# Design review: a minibinder for a Cytophagales PilT domain protein

The starting design is an 86-residue minibinder that meets its target, a PilT domain protein from Cytophagales, mainly through helices 1 and 4.

Target sequence: MRLLIDTHILLWVLEADPQLSARAAELIRSTSNEVFVSAASLLEISIRKKIGKLDTTRTATEILQEMTHVLAIQLLPILPHHLDAYQLIPLHEDHRDPFDRLLIATAFADNLVLISDDGKFDRYTPFVTLVR

Starting binder: QKEPFWILFRKFIEALFKKGGYSKRFKKFLKALAEGKEEFDDDDDDDDSELIRKYYKEFRDNFSPEFFKKRPEKIKKWVLLFFPDQ

Co-folded model of the target and the binder:
């Protein structure tokens, strides 16, 4: 399977945080699966650091190096066809996070399985395959 | 240019954890890598010792001692998270 992990899943993997579910851990460790993270998640991390909402000393460069060279997590750039797919995602007044919407659009466009524990993503099934 | 750490690590852990109960040998293994020891002295010297020494050389060839000095507790936590005992 080709897996897209969200920002929280990435941070939990990087920190070996036990909040990562057993199901997500099983999928991520499997040698038959490829794991991706969107460049949007790195931007989200950088913003959260700048505004004091994320307590880490790691730079975006250090995160990218560890995820790719240590954990074999591949960076997925934001491409025009992801942005085109963004226009297809339904608007919901109670779900307005642009990073979340871009992740959904990316998973849809590239046929990725989205790994997230965020219940707000449930409304996008069957649009996107979601695993918690 | 080499395979990411995680790829080699998964192969090693899957090969060893079929039997379970390797936490003491594994701590010694990581310490030896962090100290830059040329060979792994496996006190247990059982049927798995040759395989463990082979993987030791592979980790030595692909990753510096500094890689392991920076991550001793995190690597152990990754094992617990991704390869829980039994």
């Amino acid at each position: 399977m080709r897996l897209l992990i969200d920002t929280h899943i990435l941070l939990w993997v990087l920190e070996a945080d036990p909040q990562l579910s057993a199901r997500a851990a099983e999928l991520i460790r499997s040698t038959s699966n490829e794991v991706f993270v969107s460049a949007a998640s790195l931007l989200e991390i950088s913003i959260r650091k700048k505004i004091g909402k994320l307590d880490t000393t790691r730079t975006a460069t250090e995160i990218l190096q560890e995820m790719t060279h240590v954990l074999a997590i591949q960076l997925l750039p934001i491409l025009p066809h992801h942005l085109d797919a963004y226009q297809l995602i339904p608007l919901h007044e109670d779900h307005r996070d642009p990073f979340d919407r871009l992740l959904i659009a990316t998973a849809f466009a590239d046929n990725l399985v989205l790994i997230s524990d965020d219940g707000k993503f449930d409304r996008y099934t069957p649009f996107v395959t979601l695993v918690r | 240019q080499k395979e990411p750490f995680w790829i080699l690590f998964r192969k090693f852990i899957e090969a060893l954890f079929k039997k379970g109960g390797y936490s003491k040998r594994f701590k010694k293994f990581l310490k030896a890598l962090a100290e830059g020891k040329e060979e792994f002295d496996d006190d247990d010297d059982d049927d798995d010792s040759e395989l463990i020494r082979k993987y030791y050389k592979e980790f030595r060839d692909n990753f510096s001692p500094e890689f392991f000095k920076k991550r001793p507790e995190k690597i152990k936590k990754w094992v617990l998270l991704f390869f829980p005992d039994q």

All structures and binding effects described here come from computation, not experiment.

Binder residues Pro4 to Ile7 run along the target's His69 to Ala72, while binder Arg10 reaches target Arg29 to Thr31. On helix 4, the binder's Trp78, Leu81 and Phe82 cover a largely nonpolar surface that includes target Val13, Ala16, Leu20, Ile28 and Leu71. Binder Lys74 pairs with target Glu66.

Each step mutates the incumbent, the best design so far, and is compared with it. Mutations always name binder residues.

## The nonpolar patch and the helix 1 contacts

Step 1 is Phe82His. Phe82, at the end of helix 4, rests against target Val13, Leu20, Ala25, Ile28 and Arg29, and its backbone hydrogen-bonds to Arg29. The predicted consequence is much worse binding, and the starting design stays. The variant has no reliable placement on the target. Histidine keeps a ring but is smaller and more polar, probably a poor match for these mostly aliphatic neighbours.

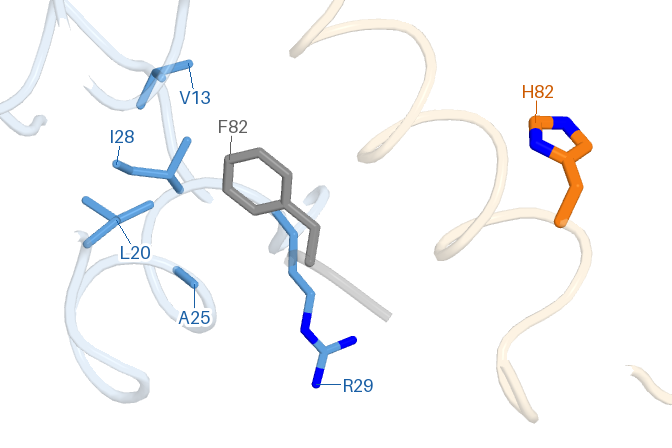
Phe82His, overlaid on the earlier design's pose near target Val13, Leu20, Ala25, Ile28 and Arg29, with the old side chain gray, the new one orange and target residues blue. These views use one predicted model apiece and draw its polar contacts as dashes; a bond that most other predictions lack is treated as absent in the text.

Step 2 is Trp6Arg. Trp6, in helix 1, makes a main-chain hydrogen bond with target Val70 and leans on Leu71. The mutation renders the modelled binder less sticky and is dropped. Arg6 keeps both contacts and adds hydrogen bonds to the target backbone at Ile28, Arg29, Leu71 and Ala72. Elsewhere, binder Trp78 gains contact with target Glu66, and binder Arg10 stops resting on target Arg29. The new bonds may not repay the cost of drawing a charge out of water and into a partly nonpolar site.

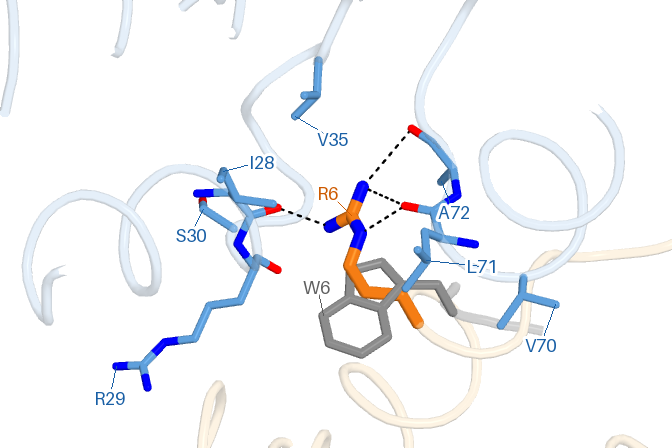
Trp6Arg beside target Ile28, Arg29, Val70, Leu71 and Ala72.

## Around target Glu66 and Val70

Step 3 is Lys74Arg. Lys74 forms a salt bridge with target Glu66 and a hydrogen bond to the backbone of Leu14, close to the like charge of Arg58. The mutation seems to enhance predicted affinity, and the variant becomes the incumbent. Arg74 preserves these relationships and also touches target Glu15. Its broad guanidinium group plausibly spans the acid and the backbone more easily than lysine's single amine.

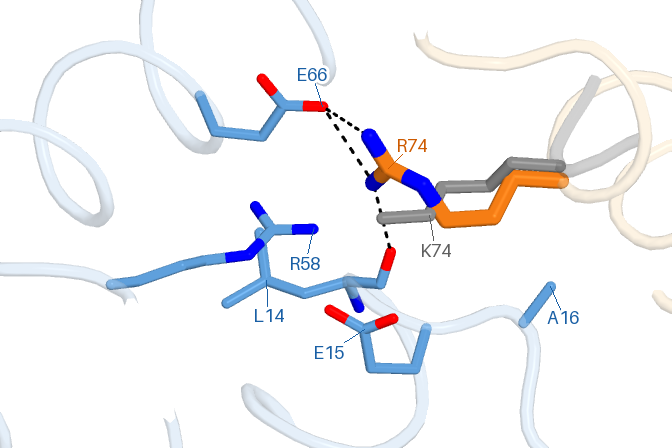
Lys74Arg among target Leu14, Glu15, Arg58 and Glu66.

Step 4 is Trp6Phe + Pro72Lys. In the incumbent, Trp6 bonds to the main chain of target Val70 and touches Leu71 and Ala72; Pro72, in helix 4, has no lasting target contact. When introduced together, the mutations improve predicted binding, and both are carried forward. Phe6 retains the Val70 and Leu71 contacts but not Ala72, and Lys72 stays clear of the target. Binder Arg71 now lies against target Val70, and binder Lys77 against Ala16. The smaller ring may fit better, or removing proline may ease helix 4; the step cannot separate the two.

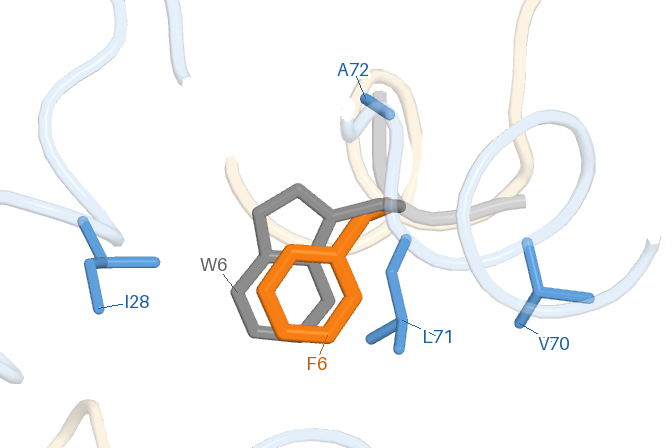
Trp6Phe beside target Ile28, Val70, Leu71 and Ala72.

## The target's His69 to Ala72 stretch and the binder's C-terminal end

Step 5 is Phe5Val + Lys77Asn + Phe83Leu. Phe5 covers target Val70 and shares a backbone hydrogen bond with His69. Lys77 touches target Ala16, and Phe83, in the loop after helix 4, lies against Arg29. Computed affinity falls sharply relative to the incumbent, which stays. No dependable complex emerges. Each replacement is smaller, so lost surface is a possible cause, though no single mutation can be blamed.

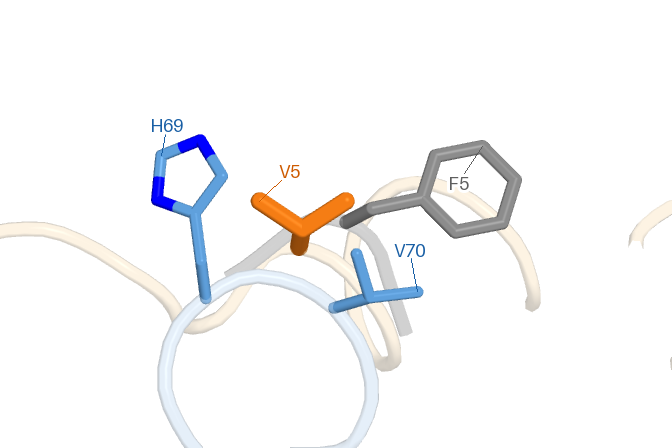
Phe5Val beside target His69 and Val70.

Step 6 is Pro4Lys + Ile7Val + Arg71Tyr. Pro4 touches target His69 and Ala72, Ile7 touches Ala72, and Arg71 lies on Val70 while forming a salt bridge with Glu66. Here the predicted result is far weaker binding, and the mutations are discarded. Lys4 extends to target Thr68, but Val7 only grazes Ala72. Tyr71 still touches target Val70 and Glu66, with a neutral hydrogen bond replacing the ion pair. Binder Phe5 also loses its backbone bond to target His69. A looser helix 1 and the missing salt bridge could both contribute.

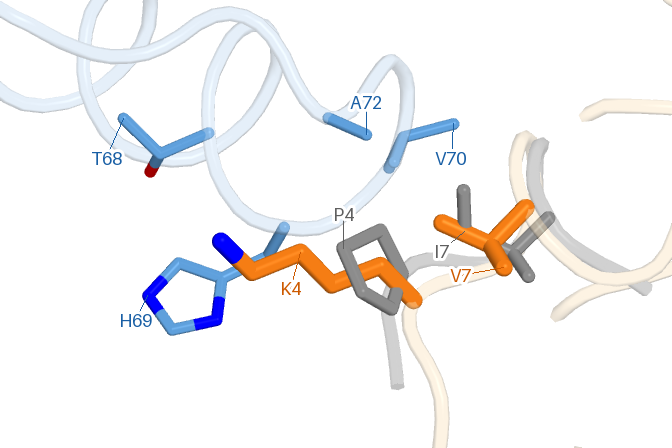
Pro4Lys + Ile7Val along target Thr68, His69, Val70 and Ala72.

Step 7 is Phe6Leu + Ile7Ser. Phe6 contacts target Val70 and Leu71, and Ile7 covers Ala72. The pair leaves the binder much less sticky in the prediction and is not kept. Leu6 preserves the old contacts, while Ser7 hardly reaches Ala72. Binder Pro4 loses target His69 and binder Arg71 loses Val70, although binder Phe5 and Arg10 each find a new hydrogen bond. As in step 6, a shorter residue 7 accompanies a large loss, suggesting that isoleucine's bulk matters, without isolating it.

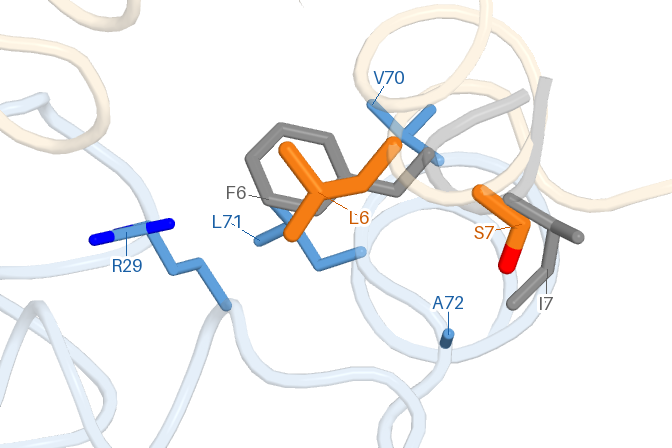
Phe6Leu + Ile7Ser near target Arg29, Val70, Leu71 and Ala72.

Step 8 is Phe5Ser + Phe6Met. These adjacent rings cover target Val70 and Leu71, and their main chain bonds to His69 and Val70. The mutations appear to diminish computed affinity greatly, so the incumbent stands. The binding arrangement becomes uncertain. Serine and methionine can make the same backbone bonds, but the rings may be what holds this segment in position to form them.

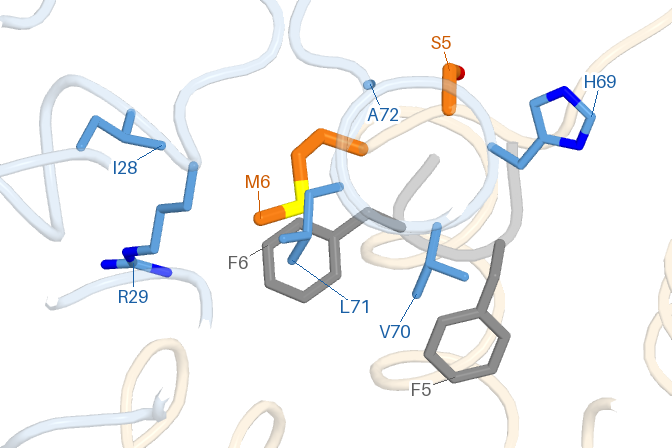
Phe5Ser + Phe6Met near target His69, Val70, Leu71 and Ala72.

## The surface from target Ala16 to Arg29

Step 9 is Phe82Asn + Phe83His. Phe82 occupies the patch around target Val13, Leu20 and Ile28, and Phe83 flanks Arg29. Introduced into this binder, the pair severely impairs predicted binding and is set aside. The model cannot place the variant with confidence. The result agrees with step 1, where a more polar residue 82 alone brings a large loss, though His83 may add to it.

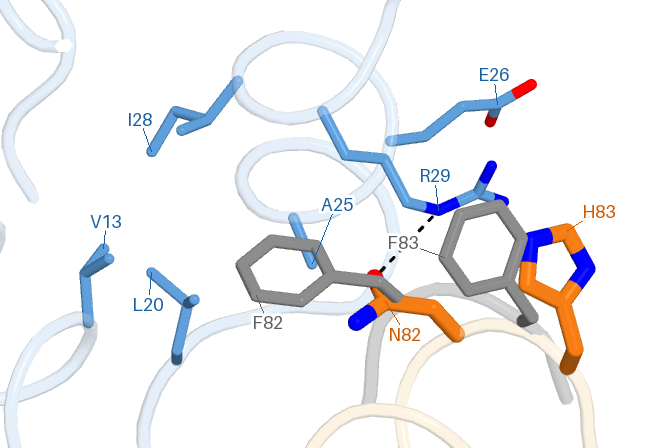
Phe82Asn + Phe83His near target Val13, Leu20, Ala25, Ile28 and Arg29.

Step 10 is Leu81Ile. Leu81 sits against target Ala16 and Leu20. The variant's predicted affinity roughly matches that of the incumbent, which is retained. Ile81 keeps both contacts and also reaches target Asp17 and Pro18. A similarly sized nonpolar side chain apparently does the same job, and touching more of this loop brings no clear benefit.

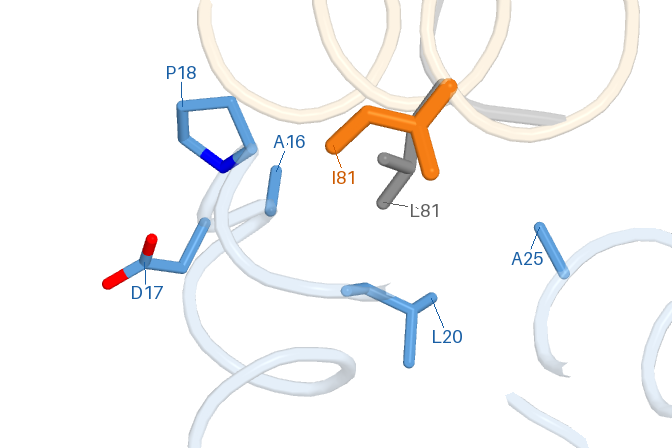
Leu81Ile beside target Ala16, Asp17, Pro18 and Leu20.

Step 11 is Leu81Met + Phe83Met, replacing the contacts with target Ala16 and Leu20 at one position and Arg29 at the other. For this pair, modelled binding holds about level, and the incumbent is unchanged. Met81 keeps its neighbours and adds target Asp17, while Met83 only brushes Arg29. Binder residues 4 to 6 gain contacts around target Thr68 and Val70, but binder Phe82 loses Val13, and binder Arg10 loses its bond to Arg29's backbone. Either both positions are forgiving or the gains and losses cancel.

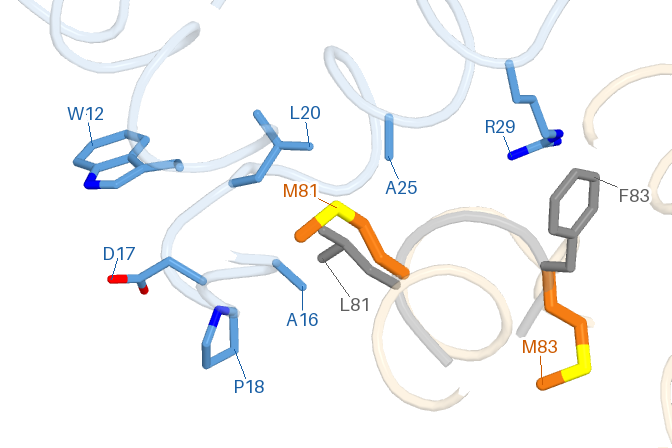
Leu81Met + Phe83Met near target Ala16, Asp17, Leu20 and Arg29.

Step 12 is Phe6Tyr + Phe82Ile. Phe6 lies by target Val70 and Leu71, and Phe82 in the patch around Val13 and Ile28. The mutations make the binder far less sticky by prediction, and neither is kept. No trustworthy pose is found. Isoleucine is nonpolar but may not fill the space of a flat ring, and tyrosine may put its hydroxyl in an awkward spot; either could be responsible.

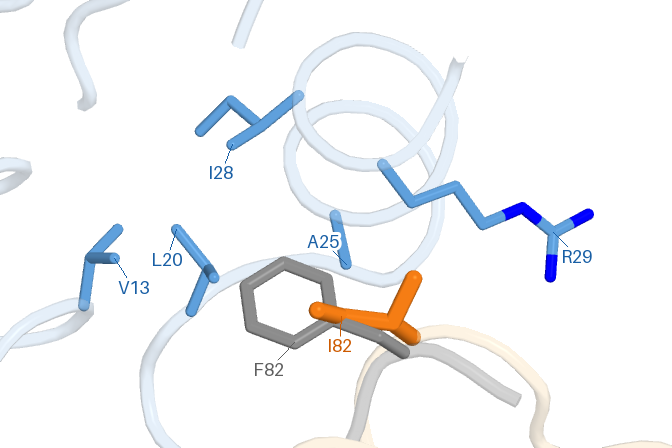
Phe82Ile among target Val13, Leu20, Ala25, Ile28 and Arg29.

## The charged contacts of helix 4

Step 13 is Arg71Ala + Arg74Phe. Both arginines form salt bridges with target Glu66. Arg71 also touches target Val70, while Arg74 touches Glu15 and bonds to Leu14's backbone. The pair seems to cut predicted affinity heavily and is dropped. The variant has no well-defined position on the target. Neither new side chain offers a charge or a hydrogen bond, which probably outweighs any relief of repulsion from target Arg58.

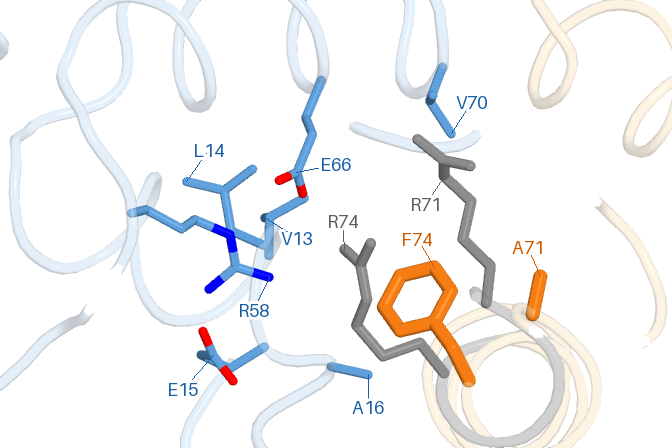
Arg71Ala + Arg74Phe near target Leu14, Glu15, Arg58, Glu66 and Val70.

Step 14 is Phe67Tyr + Arg74Gly + Leu81Ile. Phe67 rests on target Val70, Arg74 links Glu66 with Leu14, and Leu81 touches Ala16 and Leu20. Together the mutations greatly impair computed binding, and the incumbent remains. The modelled placement is unreliable. Since Leu81Ile alone is about neutral, suspicion falls on the other two. Glycine removes the salt bridge and tends to destabilize helices, but Tyr67 is not cleared.

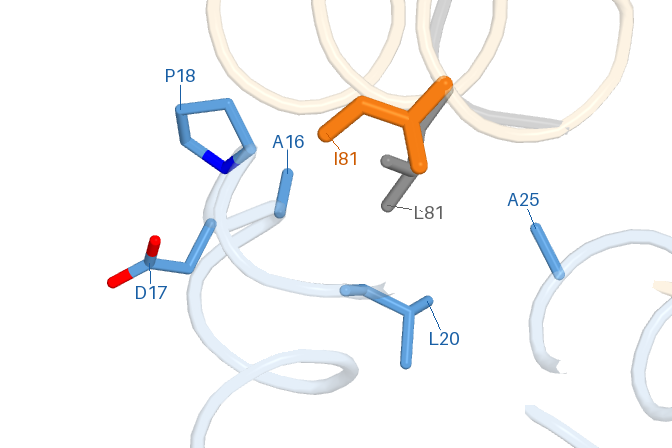
Leu81Ile beside target Ala16, Asp17, Pro18 and Leu20.

## Around target Ile28 and Arg29

Step 15 is Arg10Lys + Phe17Lys + Phe83Tyr. Arg10 touches target Arg29 and Thr31 and bonds to the backbone of Arg29 and Ser30. Phe17, in a loop, has no persistent target contact, and Phe83 lies against Arg29. Predicted affinity rises, making this variant the incumbent. Lys10 still touches target Arg29 and Thr31 but bonds to Ile28's backbone instead. Tyr83 stays against Arg29, Lys17 remains off the interface, and binder Arg74 loses target Glu15. These small shifts do not clearly explain the gain or single out a mutation.

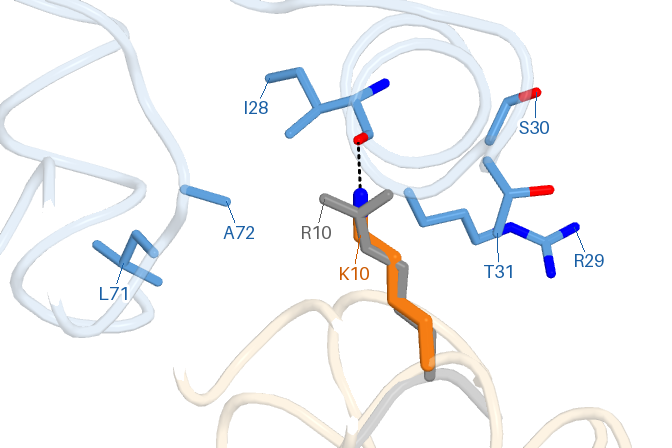
Arg10Lys near target Ile28, Arg29, Ser30 and Thr31.

Step 16 is Phe6Trp + Ile13Leu + Tyr83Phe. Phe6 contacts target Val70 and Leu71, Ile13 has no regular target partner, and Tyr83 touches Arg29. The predicted consequence is weaker binding, so the incumbent stays. The contacts are essentially unchanged and offer no explanation. Two mutations undo parts of earlier gains, consistent with a preference for Phe6 or Tyr83, but Leu13 could also alter the binder's own packing.

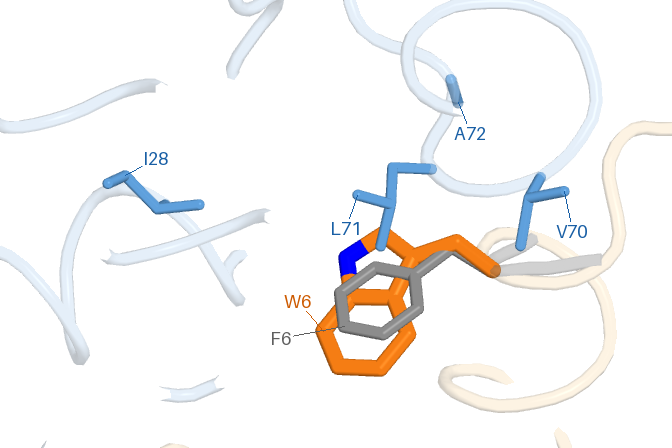
Phe6Trp beside target Ile28, Val70, Leu71 and Ala72.

Step 17 is Glu14His + Lys77Glu + Phe82Ile. Glu14 skims target Arg29 and Thr31, Lys77 touches Ala16, and Phe82 fills the patch beside Ile28. The mutations render the modelled binder much less sticky and are discarded. No convincing complex results. Ile82 recurs from step 12 and is a likely contributor, though Glu77 also brings a negative charge near a target loop containing Glu15 and Asp17.

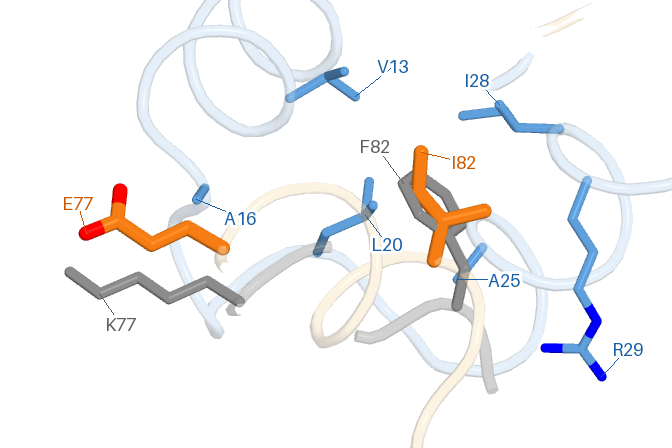
Lys77Glu + Phe82Ile near target Val13, Ala16, Leu20, Ile28 and Arg29.

## The design as a whole

The best design comes from step 15 and carries Trp6Phe + Arg10Lys + Phe17Lys + Pro72Lys + Lys74Arg + Phe83Tyr. It is predicted to bind far better than the start, with a confidently modelled interface.

Final binder: QKEPFFILFKKFIEALKKKGGYSKRFKKFLKALAEGKEEFDDDDDDDDSELIRKYYKEFRDNFSPEFFKKRKERIKKWVLLFYPDQ

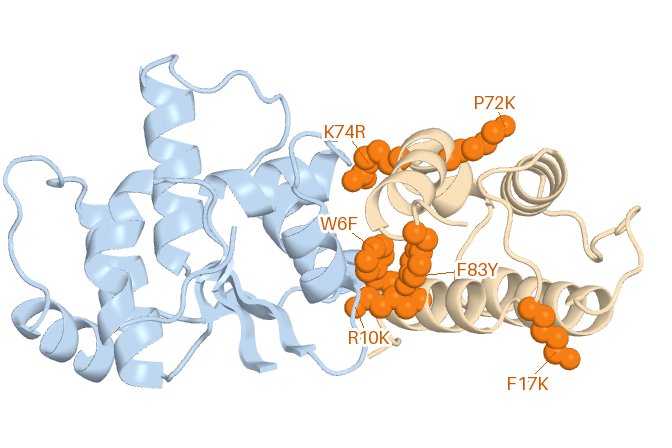
The whole final complex, with the target pale blue, the binder pale orange and side chains that differ from the start as orange spheres.

## What the target wants

The predictions favor phenylalanine at binder position 82, against target Val13, Leu20, Ala25 and Ile28. Every variant that replaces it fares far worse, though only histidine is tested alone. Neighbouring Trp78 spans target Val13, Ala16, Val70 and Leu71 and looks central, but is never varied.

Along target His69 to Ala72, they favor main-chain hydrogen bonds backed by nonpolar side chains: Phe5, Phe6 and Ile7. Arginine at 6 is predicted to weaken binding despite its extra bonds, and shrinking 5 or 7 looks risky, on evidence from combined mutations.

Opposite target Glu66, they favor positive charge at binder positions 71 and 74, with arginine preferred over lysine at 74. Variants that remove either charge, always alongside other mutations, score far worse in the predictions.

There is more latitude at binder position 81, which accepts leucine, isoleucine or methionine. Around target Arg29, Lys10 and Tyr83 belong to the favored combination, although their separate contributions are unknown. Above all, the predictions argue against giving up the ring at 82, thinning the nonpolar cover of helix 1, or leaving target Glu66 without its charged partners.